# Substitutions in a nanobody against a DUF4136 domain-containing protein

The target is a DUF4136 domain-containing protein from Colwelliaceae: MLENSMRSVIYLLLALSMSACVQVNTEIEKAESQLAISSVHDRELLLDQHSTFAFTPLQQNENGAVFPMVTAEIEMFLKRKGFQRVTAEQQPTFYIGYILEREGEPSDEQLSETFGLNPGLPDLPELEKGTMLVFVLDGESKQFVWRAAAQGFVLDDLDAEQKKLRLQQVVHSTLNQFNNK

The starting nanobody, numbered sequentially like the target: DVQLVESGGGLVQPGGSLRLSCAASGRYFELSSYGWFRQAPGKAREFVVAILNNDETVDAVSLEGRFTISRDNAKNTVYLQINSLRPEDTAVYYCASAGIGSLDDPEDPSNYKYWGQGTLVTVSS

The two are predicted to dock like this:
Amino acid sequence: MLENSMRSVIYLLLALSMSACVQVNTEIEKAESQLAISSVHDRELLLDQHSTFAFTPLQQNENGAVFPMVTAEIEMFLKRKGFQRVTAEQQPTFYIGYILEREGEPSDEQLSETFGLNPGLPDLPELEKGTMLVFVLDGESKQFVWRAAAQGFVLDDLDAEQKKLRLQQVVHSTLNQFNNK
Amino acid sequence: DVQLVESGGGLVQPGGSLRLSCAASGRYFELSSYGWFRQAPGKAREFVVAILNNDETVDAVSLEGRFTISRDNAKNTVYLQINSLRPEDTAVYYCASAGIGSLDDPEDPSNYKYWGQGTLVTVSS
């Protein structure tokens, strides 16, 4: 009787401890994992299982370790959709490009006025905003087909695997809006 | 938040050539479309030439191909080459930007969000 009561109390204390720890981590993760996305379809582009893509020349001038990771995630996403990466000489069906910004750039006003995009991530004084701008160009005319902005909070303390998962979330949530027909 | 600064204006002889520069601020230069306009004394502002974000150009037919637009993405600079200068080319030349996205009807100045202060070109005999 007393031994069973002690076991029940221990299990209850462990459950309460685990529950409080999980709840605190979940609230922190919700704040840090907020992602706001805005996109615009400028034009129709007919895509099928034979469609091909290339990255814009803009990606050749980007520096830092994160750019190869974003390029790889975008390529993986597009390949899962059935598109094949080709060179610019092979006359891709579309081009895709992206720009990464930190420190609250572009501002919400710049996103609205310059890009016509309104993702709407709230300002939080202790968290830095990052923005990924993504755009798709028609392969022949090179006119804009689609563009988007994804805003999230910058998380500097992630290890390599956590960064990969974060980038997958950002890329997948953003690019799902491109081909959601 | 986009700033455009023209330079290269001045006094030139008829039949000469001149290259104007437009320095643009910001890192979104390659995604934007740009145009050159001009305004002679006592006249309305006139479209000269535009370069779209896809590097296609549109020129005013009345200017007989004497005006060529180009850009240098590494320098964030748009150029206007003016050849076979005539006295009627005397004007203040303005650089303009349409911002990000496709530019429909590049001849319409209301489709441009950002404007430079202009640079004066004077053609005298």
């Amino acid at each position: 009787m007393l031994e069973n009561s002690m076991r029940s109390v221990i299990y209850l204390l462990l459950a309460l401890s685990m529950s409080a720890c999980v709840q605190v981590n979940t609230e922190i993760e919700k704040a840090e994992s907020q992602l706001a996305i805005s996109s615009v379809h400028d034009r129709e582009l007919l895509l099928d299982q034979h469609s091909t893509f290339a990255f814009t020349p803009l990606q050749q001038n980007e520096n830092g370790a994160v750019f190869p990771m974003v390029t790889a995630e975008i390529e993986m996403f597009l390949k899962r959709k059935g598109f094949q990466r080709v060179t610019a000489e092979q006359q891709p069906t579309f081009y895709i490009g992206y720009i990464l910004e930190r420190e609250g750039e572009p501002s919400d006003e710049q996103l609205s006025e310059t890009f016509g995009l309104n993702p709407g991530l709230p300002d939080l004084p202790e968290l830095e905003k990052g923005t990924m701008l993504v755009f798709v160009l028609d392969g022949e005319s090179k006119q804009f087909v689609w563009r988007a902005a994804a805003q999230g909070f910058v998380l500097d303390d992630l290890d390599a695997e956590q960064k990969k998962l974060r980038l997958q979330q950002v890329v997948h949530s953003t690019l799902n809006q491109f081909n959601n027909k | 938040d986009v700033q455009l600064v023209e330079s290269g204006g001045g006094l030139v002889q008829p039949g000469g050539s001149l290259r104007l520069s437009c320095a643009a601020s910001g890192r979104y230069f390659e995604l934007s479309s740009y145009g050159w306009f001009r305004q002679a004394p006592g006249k309305a502002r006139e479209f000269v030439v535009a370069i779209l974000n896809n590097d296609e150009t549109v020129d005013a037919v009345s200017l007989e191909g004497r005006f060529t637009i180009s850009r240098d993405n590494a320098k964030n600079t748009v150029y206007l080459q003016i050849n076979s200068l005539r006295p009627e080319d005397t004007a203040v030349y303005y650089c303009a930007s349409a911002g990000i996205g496709s530019l429909d009807d590049p001849e319409d100045p209301s489709n441009y969000k950002y404007w430079g202060q202009g640079t004066l070109v004077t053609v005298s005999s």

All structures and binding effects described here are computed predictions, not measurements.

## CDR2 and the end of CDR3

With the starting nanobody as the baseline, what happens on changing asparagine 53 to tyrosine in CDR2 and tyrosine 114 to tryptophan in CDR3?

Result: The pair is predicted to be deleterious. In the baseline, binder Asn53 grazes target Lys142 and Phe144, and binder Tyr114 hydrogen-bonds to target Thr114. The candidate cannot be placed reliably on the target. Both replacements are larger, and tryptophan lacks the hydroxyl, but neither can be singled out.

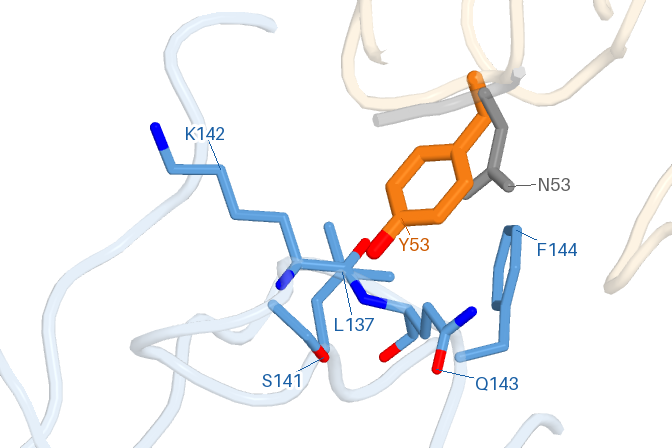
Asparagine 53 to tyrosine near target Lys142 and Phe144, laid onto the baseline pose, with the old side chain gray, the new one orange and target residues blue. The close-ups each come from a single predicted structure, whose polar contacts are dashed; a bond that most other predictions lack is treated as absent in the text.

How does the nanobody respond to asparagine 53 to histidine with lysine 113 to histidine?

Result: This candidate is predicted to be beneficial and becomes the baseline. Binder His53 hydrogen-bonds to the backbone of target Lys142 and rests against Gln143 and Phe144 in the same loop. Binder His113 only brushes target Glu113, whose backbone the lysine had bonded, while binder Tyr28 gains contact with target Pro106. A compact ring that also forms hydrogen bonds plausibly suits position 53, though the substitutions are not tested separately.

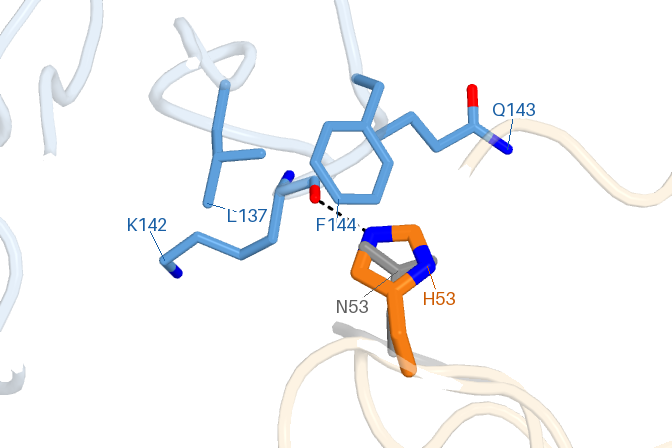
Asparagine 53 to histidine beside target Lys142, Gln143 and Phe144.

## CDR1 and CDR3 at the hydrophobic surface

What follows from tyrosine 28 to tryptophan and leucine 31 to isoleucine in CDR1, plus glycine 101 to proline in CDR3?

Result: The set is predicted to be strongly deleterious. In the baseline, binder Tyr28 nestles among target Ile99, Pro106, Phe115 and Leu133 and hydrogen-bonds to Glu101. Binder Leu31 meets target Leu58 and Phe135, and binder Gly101 skims target Phe144 and Arg147. No dependable binding arrangement emerges for the candidate. A larger ring, a shifted branch or a stiffer backbone could each spoil the fit.

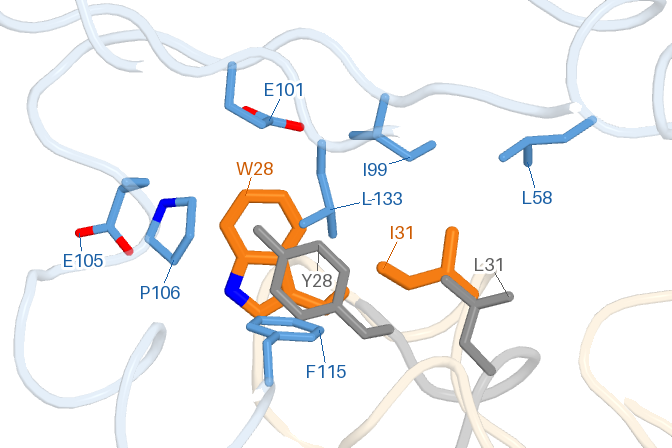
Tyrosine 28 to tryptophan and leucine 31 to isoleucine near target Leu58, Ile99, Glu101 and Phe115.

What is the effect of glycine 99 to leucine with tyrosine 114 to aspartate, both in CDR3?

Result: A strongly deleterious effect is predicted. Both original residues face helical target Thr114, the glycine touching lightly and the tyrosine forming a hydrogen bond. The candidate's position is too uncertain to assign contacts. Leucine may crowd the helix, or aspartate may be repelled by nearby target Glu113.

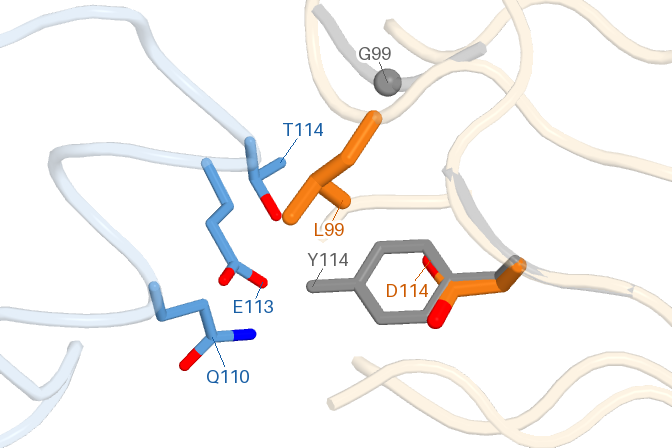
Glycine 99 to leucine and tyrosine 114 to aspartate, laid onto the baseline pose near target Gln110, Glu113 and Thr114.

How does serine 102 to aspartate in CDR3 fare alongside tyrosine 114 to glycine?

Result: The combination is predicted to be neutral, and the baseline stays. Binder Asp102 replaces serine's hydrogen bond to target Arg43 with a salt bridge, lies against target Gln143 and Phe144, and bonds to the Phe144 backbone. However, binder Gly114 keeps no lasting contact, and binder His53 loses its bond to target Lys142. Gains and losses may cancel.

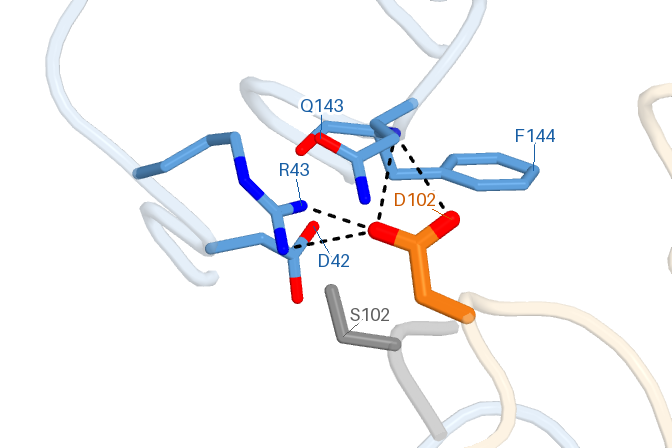
Serine 102 to aspartate among target Asp42, Arg43, Gln143 and Phe144.

What comes of combining tyrosine 28 to phenylalanine, glutamate 30 to glutamine and glycine 101 to serine?

Result: Together they are predicted to be deleterious. Binder Phe28 still meets target Ile99, Phe115 and Leu133, but loses Pro106 and, without a hydroxyl, the bond to Glu101. Binder Gln30 drops a faint contact with target Leu58, and binder Ser101 touches the target only lightly. Binder Tyr114 settles against target Thr114, but binder Ile100 loses both its packing and its backbone hydrogen bond there. Either CDR could account for the decline.

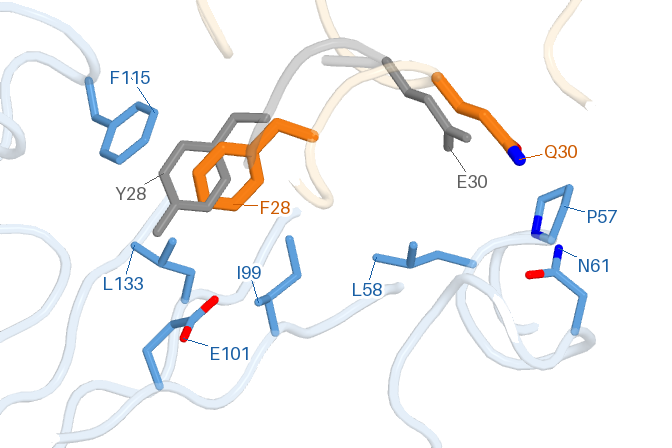
Tyrosine 28 to phenylalanine and glutamate 30 to glutamine near target Leu58, Ile99, Glu101 and Phe115.

## CDR3 and its surroundings

What does glycine 101 to valine do alone?

Result: Valine is predicted to be deleterious. It presses against target Phe115 and Arg147, where glycine made little contact, but binder Ile100 stops packing against target Thr114 and binder Tyr28 leaves target Pro106. Added bulk appears to displace neighbours. That reading also fits the proline and serine candidates, although they carry other substitutions.

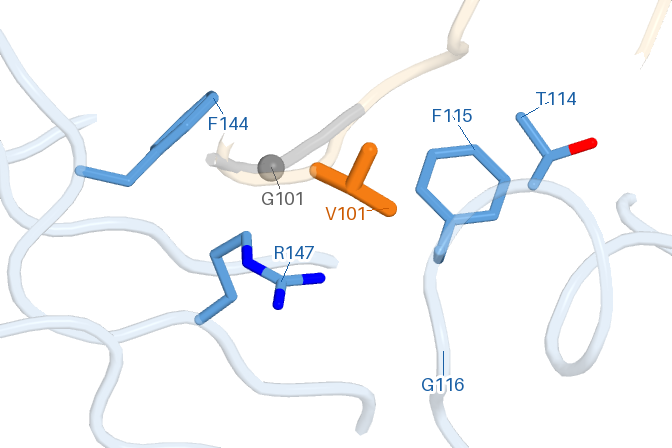
Glycine 101 to valine near target Thr114, Phe115, Phe144 and Arg147.

How do serine 102 to glycine, asparagine 111 to aspartate and histidine 113 to lysine act together?

Result: The prediction is deleterious. Binder Gly102 cannot make serine's hydrogen bond to target Arg43 and merely grazes target Phe144. Binder position 111 has no persistent contact before or after, and Lys113 has none either. Binder Ile100 and Tyr114 both lose hydrogen bonds to target Thr114, suggesting that CDR3 loosens more widely.

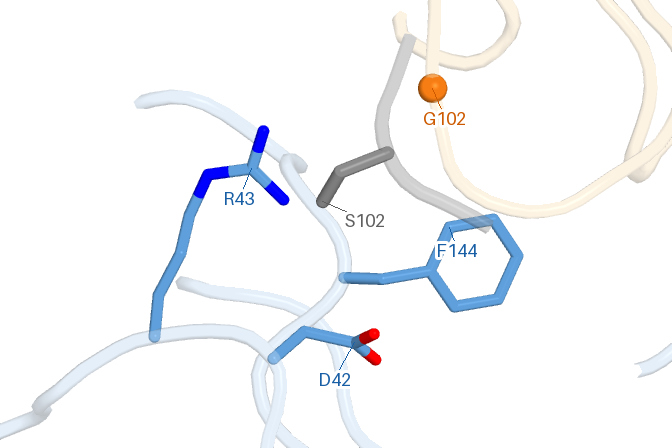
Serine 102 to glycine near target Asp42, Arg43 and Phe144.

What if serine 102 to glycine instead accompanies tyrosine 28 to phenylalanine and glutamate 30 to aspartate?

Result: This grouping is predicted to be strongly deleterious. It removes the binder hydroxyls that bond to target Glu101 and Arg43 and shortens a side chain near target Leu58. No reliable placement is found, so new contacts are unknown. Weakening two CDRs at once may explain the size of the loss.

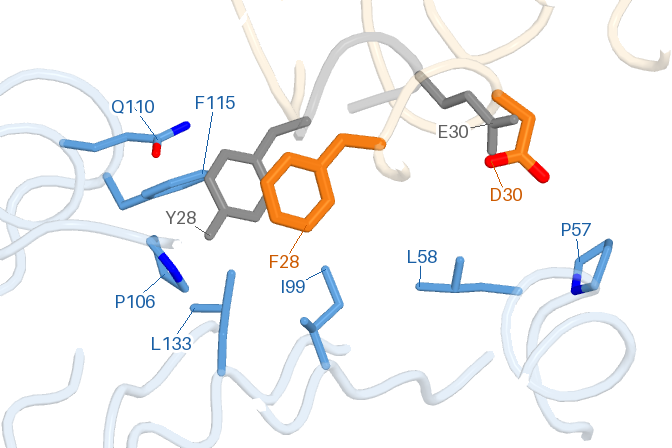
Tyrosine 28 to phenylalanine and glutamate 30 to aspartate near target Leu58, Ile99, Phe115 and Leu133.

What results from glutamate 30 to serine and tyrosine 34 to glutamine in CDR1, with isoleucine 100 to leucine in CDR3?

Result: The trio is predicted to be beneficial, and all three substitutions enter the baseline. Binder Ser30 brushes target Leu58 as glutamate did, and binder position 34 remains without a stable contact. Binder Leu100 keeps target Phe115 and gains Arg147, giving up isoleucine's packing against Thr114 and Phe144 and its backbone bond to Thr114. Binder His113 and Tyr114 now lean on target Thr114. Leucine's different branching may let CDR3 settle better, but its share of the gain is not isolated.

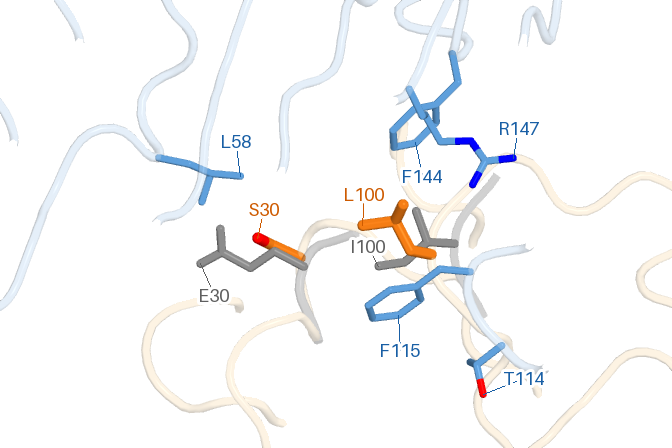
Isoleucine 100 to leucine and glutamate 30 to serine near target Leu58, Thr114, Phe115 and Arg147.

What does histidine 113 to lysine do by itself in this baseline?

Result: Restoring the original lysine is predicted to be strongly deleterious. Binder His113 lies against target Thr114, whereas the lysine candidate has no trustworthy binding geometry. A flat ring may support this contact better than a flexible, charged chain. The starting design accommodates lysine, so the size of the penalty probably depends on the surrounding residues.

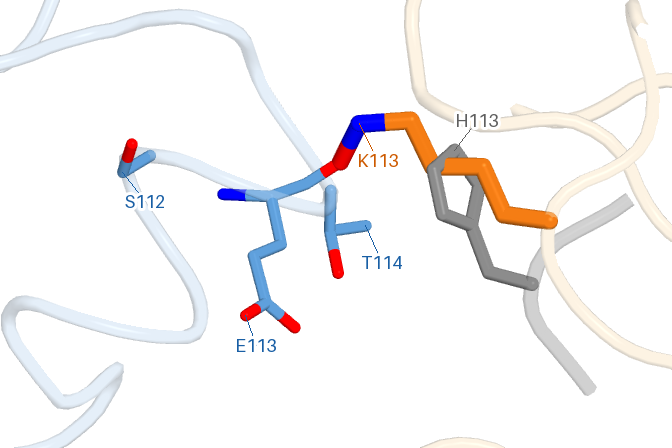
Histidine 113 to lysine beside target Ser112, Glu113 and Thr114.

## Contacts with the target's 99–101 strand and 141–144 loop

How does arginine 27 to tyrosine in CDR1 affect the complex?

Result: The substitution is predicted to be strongly deleterious. Binder Arg27 lies along target Glu101 and forms a salt bridge with it. With tyrosine, the nanobody's placement becomes uncertain. Losing the positive partner of this acidic strand residue is the likely cause.

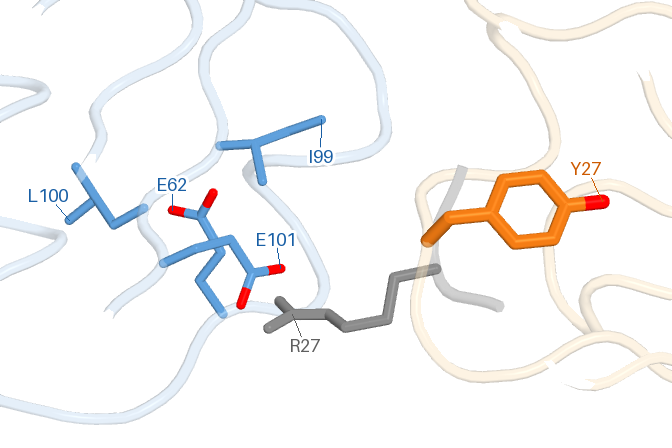
Arginine 27 to tyrosine near target Glu62, Ile99, Leu100 and Glu101.

What is the consequence of serine 102 to asparagine?

Result: Asparagine is predicted to be strongly beneficial and joins the baseline. Binder Ser102 had by now been hydrogen-bonding to target Arg43, Gln143 and the Phe144 backbone. Asn102 keeps only the backbone bond but fits against Gln143 and Phe144. A closer fit to this loop may outweigh the lost bonds. The similarly shaped aspartate makes the same loop contacts, and its neutral outcome may reflect its charge or the accompanying loss of binder Tyr114.

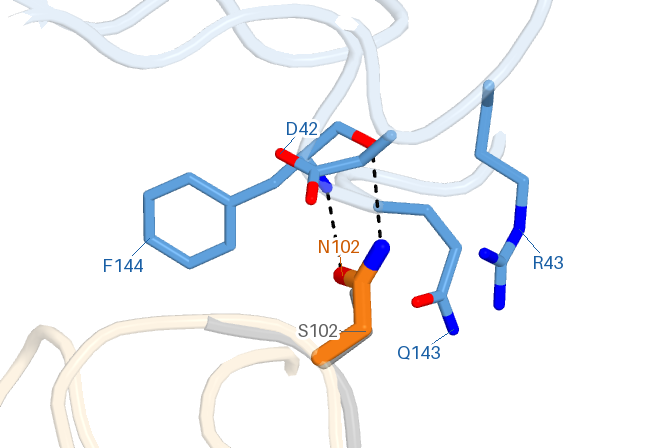
Serine 102 to asparagine among target Asp42, Arg43, Gln143 and Phe144.

What happens with tyrosine 28 to serine?

Result: The predicted effect is strongly deleterious. Binder Ser28 only skims target Leu58, abandoning tyrosine's hydrophobic contacts and its bond to target Glu101. Binder Leu31 and Leu100 trade target Phe144 and Arg147 for Thr56 and Phe135, respectively, and binder Arg27 no longer packs against target Glu101. The ring appears to anchor the whole arrangement, which a hydroxyl alone cannot do.

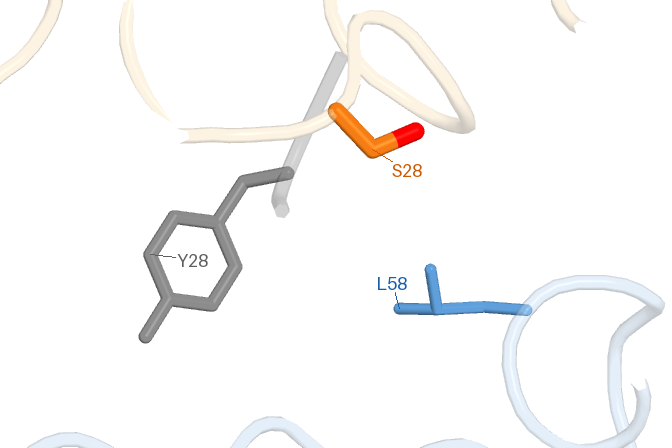
Tyrosine 28 to serine near target Leu58, with the baseline binder laid onto the new pose.

How does asparagine 102 to glycine compare with the baseline?

Result: Glycine is predicted to be strongly deleterious. Binder Asn102's fit against target Gln143 and Phe144 and its backbone hydrogen bond give way to a glancing touch on Phe144. This single substitution suggests that the position needs a side chain, in agreement with both earlier Gly102 candidates.

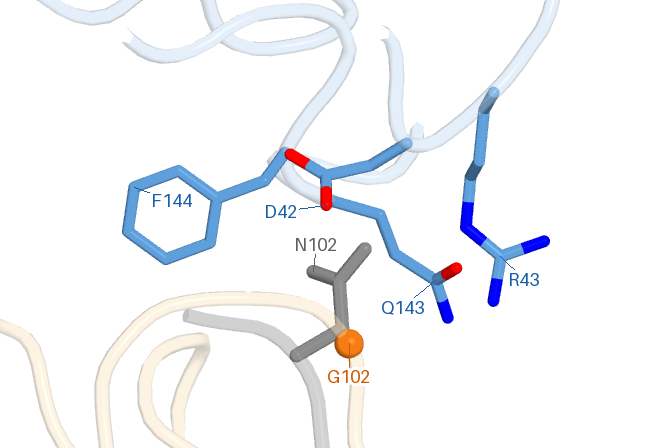
Asparagine 102 to glycine near target Arg43, Gln143 and Phe144.

## What the target wants from a binder

The best design carries Ser30, Gln34, His53, Leu100, Asn102 and His113. It is predicted to be far better than the start, with a confidently modelled interface.

Its sequence is: DVQLVESGGGLVQPGGSLRLSCAASGRYFSLSSQGWFRQAPGKAREFVVAILHNDETVDAVSLEGRFTISRDNAKNTVYLQINSLRPEDTAVYYCASAGLGNLDDPEDPSNYHYWGQGTLVTVSS

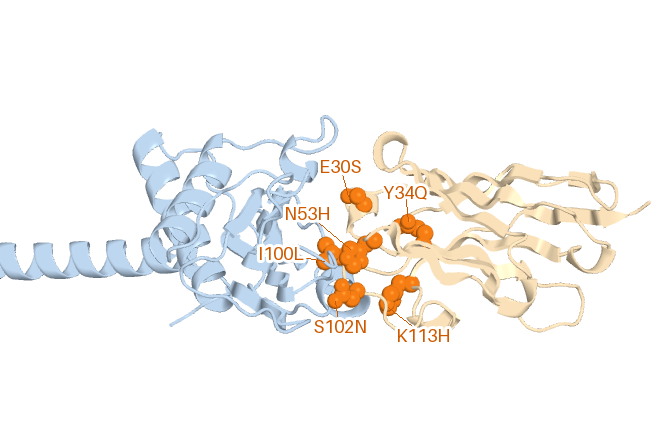
The final complex, with the target pale blue, the binder pale orange and side chains that differ from the start as orange spheres.

In CDR1, the predictions favor a positive residue at binder position 27 to pair with target Glu101. Position 28 suits tyrosine, whose ring meets target Ile99, Pro106, Phe115 and Leu133 while its hydroxyl can reach Glu101. Binder Leu31 adds hydrophobic contact with target Leu58, Phe135 and Phe144.

At the target's 141–144 loop, they favor compact polar side chains that combine close fit with bonds to the target backbone: binder His53 to Lys142, Asn54 to Ser141 and Asn102 to Phe144. Of these, only Asn102 is tested alone.

Elsewhere in CDR3, the favored design places Leu100 against target Phe115, Phe144 and Arg147, and the rings of His113 and Tyr114 against target Thr114. Binder Tyr114 also hydrogen-bonds to target Gln110, and binder Asp104 forms a salt bridge with target Arg43.

The predictions most clearly discourage losing the charge at binder position 27, removing the ring at 28, adding bulk at 101, stripping the side chain from 102 and returning lysine to 113.